Student: How does a small helical binder grip a site where nonpolar side chains and exposed loop backbone lie among charges of both signs? The site belongs to a bacterial carbon-nitrogen hydrolase family protein.

The target sequence is: MRGKLKILAYQPLITQVKSAAQKRAHVRNIVQFLEASCQQEPDIDLILLPELTTIEYSANSFANLSELTEPLLGETFTEMATLAKKVGCAVSYGFPQVKNGSYFISQAVVGPSGECVANYSKLHLAQFGASMEQEYFSRGSKLAVFEWEGVRFGIIICYDFRFSELIRVLVNTHQVDVILHPVAFTKDGSFASWHHFAICRALEYQVYFLSINRAGEMWGNSILCPPWIDDHVQPTILSEKEEAHLFIIDKNSIRAARETYPFRLDKLADYTALEIGDRD

The starting minibinder, 72 residues long, is: NKFIDDLIELTEETIESAKNLAEHLEISLQWLKDGEIEEAQDQLDDLAESAEYLVNEFAKELQEIYEAEAAS

Structure prediction before any mutation:
Amino acid sequence: MRGKLKILAYQPLITQVKSAAQKRAHVRNIVQFLEASCQQEPDIDLILLPELTTIEYSANSFANLSELTEPLLGETFTEMATLAKKVGCAVSYGFPQVKNGSYFISQAVVGPSGECVANYSKLHLAQFGASMEQEYFSRGSKLAVFEWEGVRFGIIICYDFRFSELIRVLVNTHQVDVILHPVAFTKDGSFASWHHFAICRALEYQVYFLSINRAGEMWGNSILCPPWIDDHVQPTILSEKEEAHLFIIDKNSIRAARETYPFRLDKLADYTALEIGDRD
Amino acid sequence: NKFIDDLIELTEETIESAKNLAEHLEISLQWLKDGEIEEAQDQLDDLAESAEYLVNEFAKELQEIYEAEAAS
């Protein structure tokens, strides 16, 4: 393995997608754009698409989930598998998934052979106020980790990243080097903290942390975080517009950060056994 | 001709979807032979849902094409 991977992070515009026909047209537009992008940038290893790539993030689309959800090998999988085979790379995409009549916020990864490499259903649905996600979707129950071209990837979705214990298990127990973080963050009161959390997760666990959002004036600002930040290396932040960005994963950068700053070696075995010191 | 073009497109898409299903069944079969029972069972459950979807969508879209032709 070369130790470097090319990730094409695509921040698509997703509007007016409330019916099955609109979903099909939208997916075909995404595939056409990605085919053209991959012809211009050879040797892409993985394409990264945002949370719920296939539908508008809105109450209107969620009210129509019975027509918009797909099983794992639905129409969207077929389109993405065809793309993956044609361009020779893995494709990570979000979709509303149906399993035994329940709906999930899911991500799938399909490889260049057309094989499903990973399927993750969001563990943490938004929980404040009259949260729309809990009204329409069920929680997943499993982690998703996969190895691609010698790099270990973990998948989390949007709100999941607020829970450091989840990232700790992915990194410390399952040896993840890169976290894929498809999101649908709108510019509300929680938007400003997104980049701070993403940067913190990358730095504290010394991993690549790649958040990809949909485009739009109230959306955008995908952030692609390296495992360390200094005067020479900074996160990549995308605009509000529809764009694709080529990002390089380098396992040597992860190794270098961990060797220079050996957080894992310096950690105590058990912080819960520590006592509060005596006042004397 | 739109009617014929629509039938060709639906048929081609259905063939590709069926190939995807068959390929994943072969993977699940190999996992069963290798003793990866839990992983194979999980995928087989997903594939059963996918197979039902494939059949229902094909039948629905085929009928829609026939109805559109009858109305033209």
């Amino acid at each position: 393995m070369r130790g470097k991977l090319k990730i094409l992070a695509y921040q698509p515009l997703i509007t007016q997608v409330k019916s099955a026909a609109q979903k099909r047209a939208h997916v075909r537009n995404i595939v056409q754009f990605l085919e053209a992008s991959c012809q211009q940038e050879p040797d892409i290893d993985l394409i990264l698409l945002p949370e719920l790539t296939t539908i508008e993030y809105s109450a209107n689309s969620f009210a129509n989930l019975s027509e918009l959800t797909e099983p794992l090998l639905g129409e969207t999988f077929t389109e993405m598998a065809t793309l993956a085979k044609k361009v020779g790379c893995a494709v990570s995409y979000g979709f509303p998934q149906v399993k035994n009549g329940s709906y999930f916020i899911s991500q799938a990864v399909v490889g260049p052979s057309g094989e499903c490499v990973a399927n993750y259903s969001k563990l943490h649905l938004a929980q404040f106020g009259a949260s729309m996600e809990q009204e329409y979707f069920s929680r997943g129950s499993k982690l998703a980790v996969f190895e691609w071209e010698g790099v270990r990837f973990g998948i989390i979705i949007c709100y999941d990243f607020r829970f450091s214990e989840l990232i700790r298990v992915l990194v410390n127990t399952h040896q993840v080097d890169v976290i894929l973080h498809p999101v649908a963050f709108t510019k509300d009161g929680s938007f400003a903290s997104w980049h701070h959390f993403a940067i913190c997760r990358a730095l504290e666990y010394q991993v690549y942390f790649l958040s990809i959002n949909r485009a739009g004036e109230m959306w955008g600002n995908s952030i692609l975080c390296p495992p360390w930040i200094d005067d020479h290396v900074q996160p990549t932040i995308l605009s509000e517009k529809e764009e694709a960005h080529l990002f390089i994963i380098d396992k040597n950068s992860i190794r270098a950060a961990r060797e220079t700053y050996p957080f894992r070696l310096d950690k105590l075995a058990d912080y819960t056994a520590l006592e509060i010191g005596d006042r004397d | 001709n739109k009617f014929i073009d629509d039938l060709i497109e639906l048929t081609e898409e259905t063939i590709e979807s069926a190939k995807n299903l068959a390929e994943h069944l072969e993977i699940s079969l190999q996992w069963l032979k290798d003793g990866e029972i839990e992983e194979a069972q999980d995928q087989l459950d997903d594939l059963a849902e996918s197979a039902e979807y494939l059949v229902n969508e094909f039948a629905k879209e085929l009928q829609e094409i026939y109805e559109a032709e009858a109305a033209s």

Tutor: It lays two helices across that surface. We can compare each variant with the parent, the best design so far. All structures and binding outcomes here come from computation, not measurement.

Student: What does E49Y do in the binder's second helix?

Tutor: The modelled interaction gets much weaker. E49 lies against target P71 and K99 and hydrogen-bonds to the backbone of N100. With tyrosine, the binder cannot be placed reliably, so I can only infer that the bulky ring suits this loop poorly.

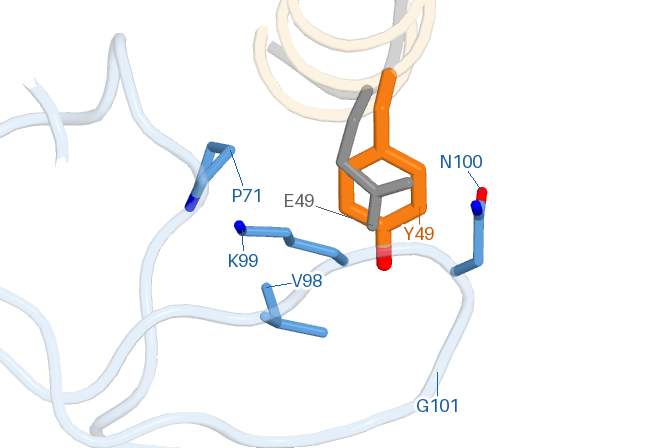
Binder mutation E49Y, with the old side chain gray, the new one orange, and target residues including P71, K99 and N100 blue. Throughout, dashed lines are the polar contacts of just the one model drawn; the discussion ignores those that don't recur across predictions.

Student: And I27V in the first helix, together with E57D in the second?

Tutor: That variant is a far poorer predicted binder. Both side chains shorten: V27 loses isoleucine's steady contact with target E115, while D57 remains near the like charge of target E75. Binder D46 also loses contact with target L72. Neither mutation can be blamed separately.

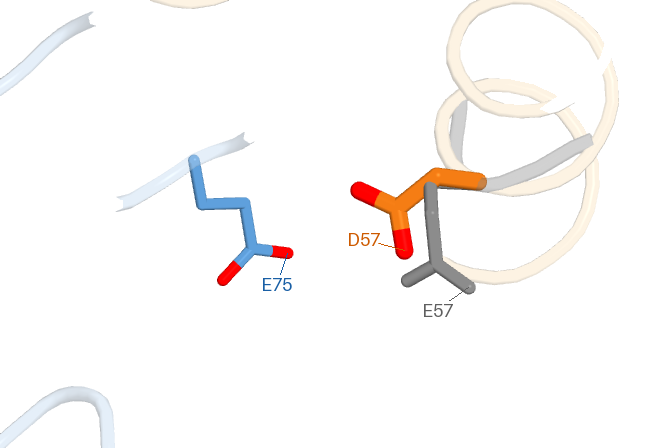
Binder mutation E57D, shown with target E75.

Student: What about reversing a charge in the second helix with E61R?

Tutor: It gives a better predicted binder and becomes the parent. E61 sits near the negative charge of target E75, whereas R61 forms a salt bridge with it. Replacing repulsion with attraction probably outweighs the cost of resting against the positive target R24.

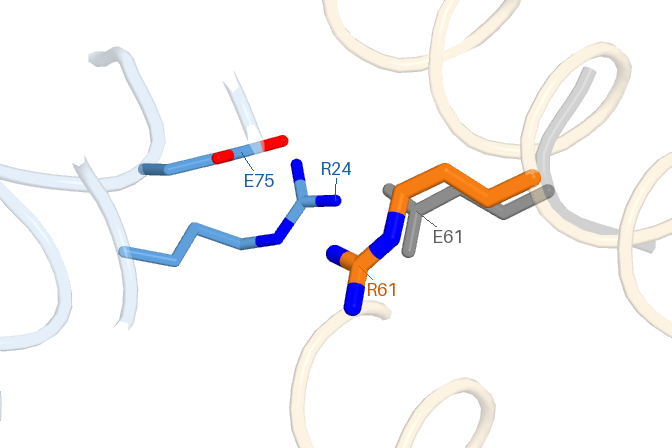
Binder mutation E61R, with target R24 and E75.

Student: Suppose that position turns aromatic, with R61W?

Tutor: The modelled interaction weakens, so R61 stays. Tryptophan contacts target A20, A21 and R24, and binder E13 gains a salt bridge to R24. But the bridge to target E75 disappears, which suggests that pairing this charge is worth more than covering extra surface.

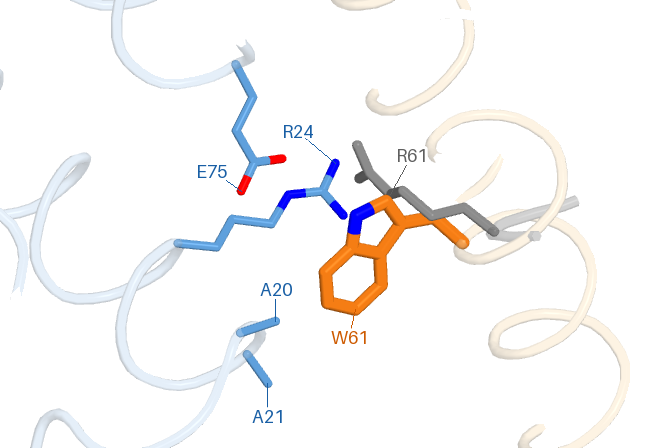
Binder mutation R61W, with target A20, A21, R24 and E75.

Student: How does H24I fare in the first helix?

Tutor: It is a much poorer predicted binder. H24 fits against target L73, F77 and E115 and hydrogen-bonds to the backbone of C116. Isoleucine's branched hydrocarbon side chain cannot make that bond. This may explain the loss, though the variant has no dependable bound structure to inspect.

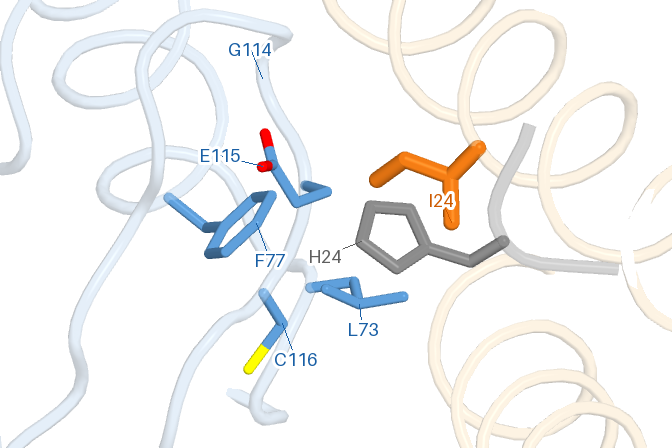
Binder mutation H24I, with target L73, F77, E115 and C116.

Student: What happens with E23L in the first helix plus Q43M in the second?

Tutor: The modelled interaction gets stronger, and both mutations join R61 in the parent. E23 only grazes target K85 and S113, while L23 settles against G114. Q43 has no consistent partner, while M43 reaches target L72. Nonpolar side chains plausibly cover these loops better, but the credit belongs to the pair.

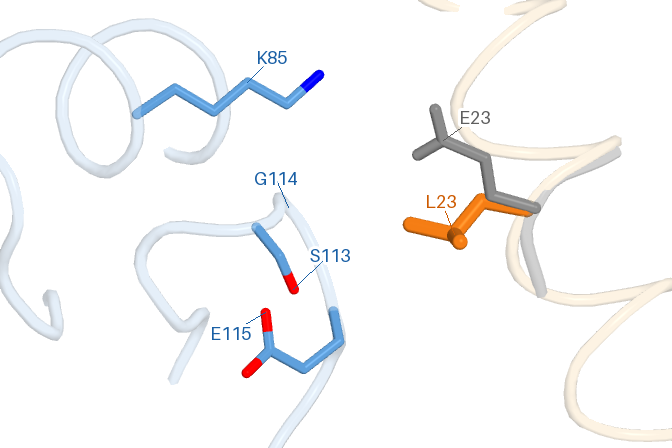
Binder mutation E23L, with target K85, S113, G114 and E115.

Student: Does shortening an acid in the first helix, E13D, matter?

Tutor: Predicted binding is about the same, and the parent keeps E13. Either acid forms a salt bridge with target R28 and sits near the negative E79, so the balance of charges seems undisturbed.

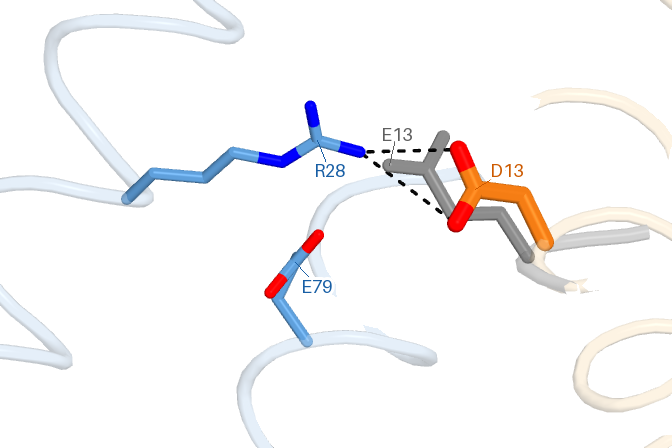
Binder mutation E13D, with target R28 and E79.

Student: What about a larger side chain through L23F?

Tutor: The modelled interaction hardly changes, so L23 remains. Leucine contacts target G114, and phenylalanine spreads onto S113 and E115 as well. The contacts do not explain why that wider coverage brings no gain.

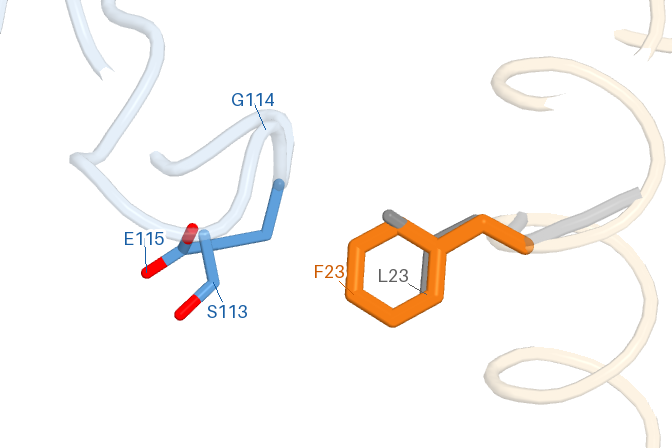
Binder mutation L23F, with target S113, G114 and E115.

Student: And removing a charge from the second helix with D42N?

Tutor: It is a comparable predicted binder, and D42 stays. The salt bridge to target K142 gives way to a glancing contact. Perhaps that bridge contributes little, as often happens when water competes for both charges.

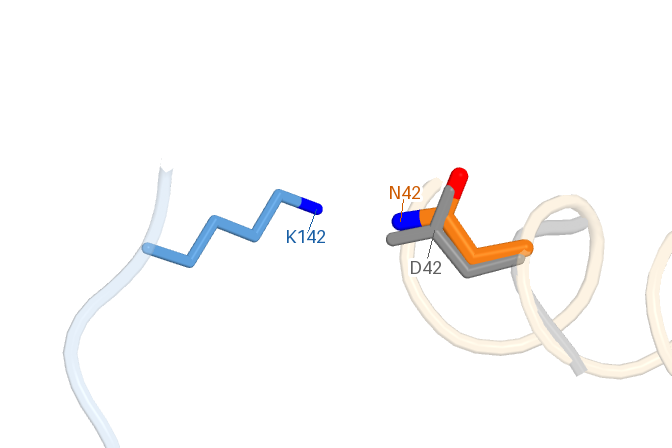
Binder mutation D42N, shown with target K142.

Student: What does lengthening an acid with D46E do, one turn along?

Tutor: It leaves predicted binding essentially level and is not carried forward. E46 keeps aspartate's contact with target L72 and adds hydrogen bonds to the L72 backbone and to target Q97. These may merely repay the cost of shedding water and restraining a longer side chain.

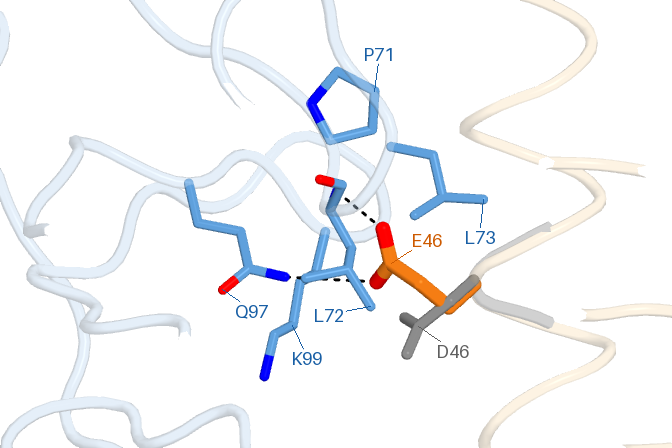
Binder mutation D46E, with target residues including L72 and Q97.

Student: Back at the binder's histidine, how does H24V compare?

Tutor: The modelled interaction is weaker than the parent's. Valine still touches target L73 but loses F77, E115 and the hydrogen bond to C116. Elsewhere, binder N20 gains a hydrogen bond to target K85, and binder L21 and L23 meet target L73 and S113, respectively. Those additions apparently cannot make up for the histidine.

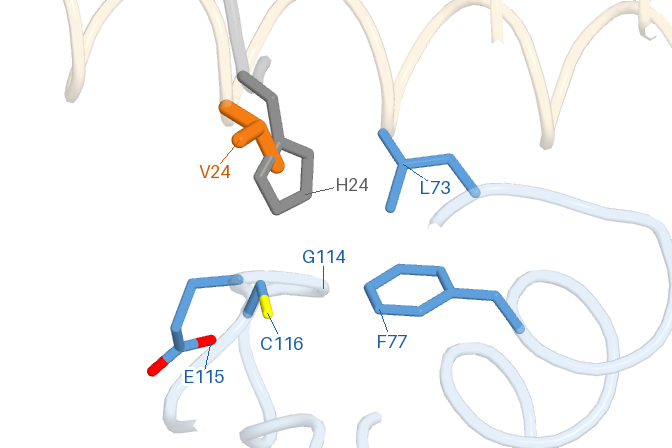
Binder mutation H24V, with target L73, F77, E115 and C116.

Student: What comes of E16Q in the first helix?

Tutor: Predicted binding holds steady, and the parent retains E16. Acid and amide alike only brush target T78 and K85, so the charge here seems to matter little in this parent.

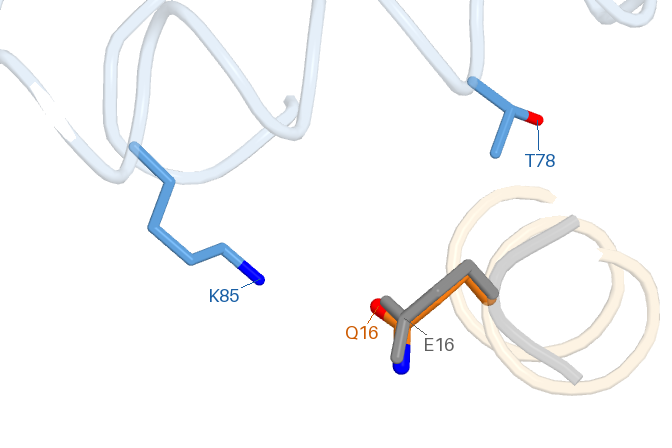
Binder mutation E16Q, with target T78 and K85.

Student: How about H24M combined with S50T in the second helix?

Tutor: The pair makes a poorer predicted binder, and neither is kept. Like serine, T50 contacts target P71 and L73 and hydrogen-bonds to the L73 backbone. M24 touches target L73, E115 and C116, but lacks histidine's F77 contact and backbone hydrogen bond. Binder N20 again gains a bond to target K85. Given the other variants at position 24, I suspect the missing histidine, although S50T is not tested alone.

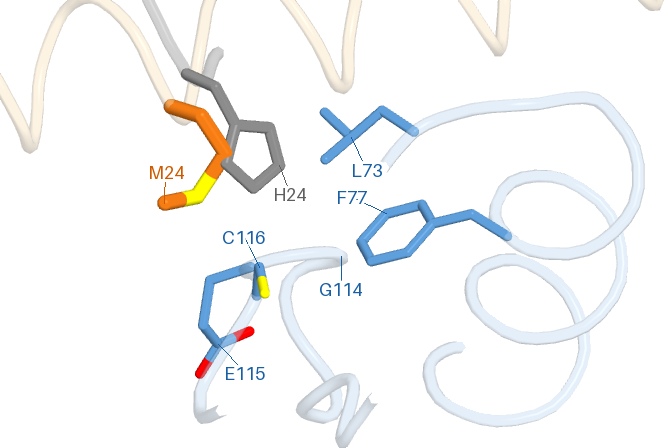
Binder mutation H24M, with target L73, F77, E115 and C116.

Student: And N20V in the first helix?

Tutor: The modelled interaction strengthens, making this variant the parent. N20 contacts only target F77, whereas V20 nestles against L73, F77 and T78. Binder L21 also reaches target L73, although binder M43 loses target L72. Valine probably suits this largely nonpolar patch because it can be buried without stranding a polar amide away from water.

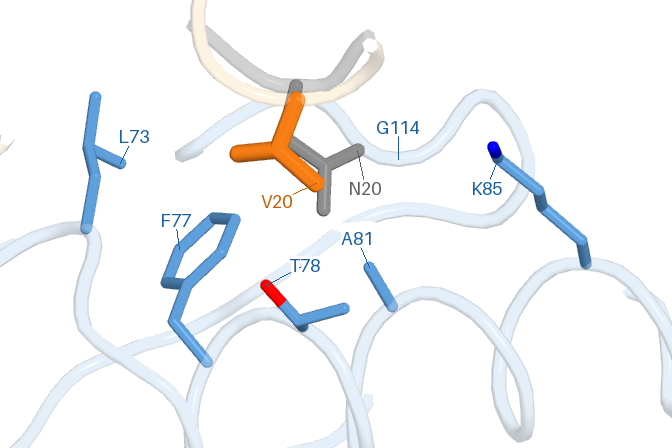
Binder mutation N20V, with target residues including L73, F77 and T78.

Student: Which design comes out best overall?

Tutor: The one carrying N20V, E23L, Q43M and E61R. It is a far better predicted binder than the start, and its interface is modelled with confidence.

Its sequence is: NKFIDDLIELTEETIESAKVLALHLEISLQWLKDGEIEEAQDMLDDLAESAEYLVNEFAKRLQEIYEAEAAS

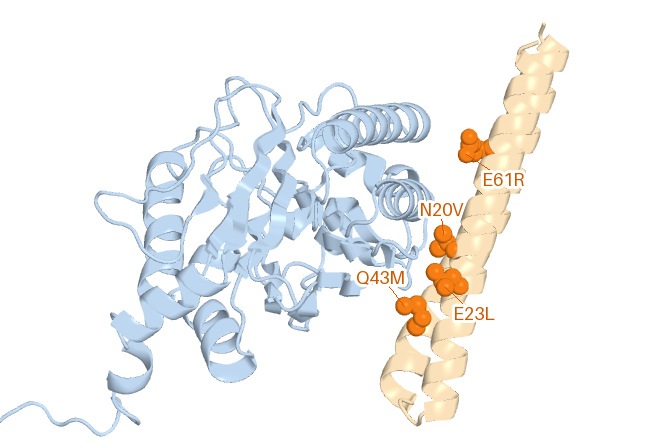
The whole final complex, with the target pale blue, the binder pale orange, and side chains that differ from the start as orange spheres.

Student: So what does this target want from a binder?

Tutor: The predictions favor nonpolar cover for target L73 and F77, with valine at binder position 20 and binder L21 and L47 also against L73. Beside them they favor H24, whose ring combines close contact with a hydrogen bond to target C116. Binder L23 and M43 are favored as a pair, though only L23 still contacts the target in the best design.

Along the second helix, binder E49 and S50 offer polar side chains to the target's loop backbone, and Y53 lies against target E70, P71 and G74. For the surrounding charges, the best design sets R61 against target E75, and the acids E9 and E13 against target R28. The mutations tried singly at binder positions 13, 16, 23, 42 and 46 make little predicted difference, even when they add contacts.

The predictions argue against tyrosine at binder position 49, glutamate or tryptophan at 61, shortening 27 and 57 together, and trading H24 for an aliphatic side chain.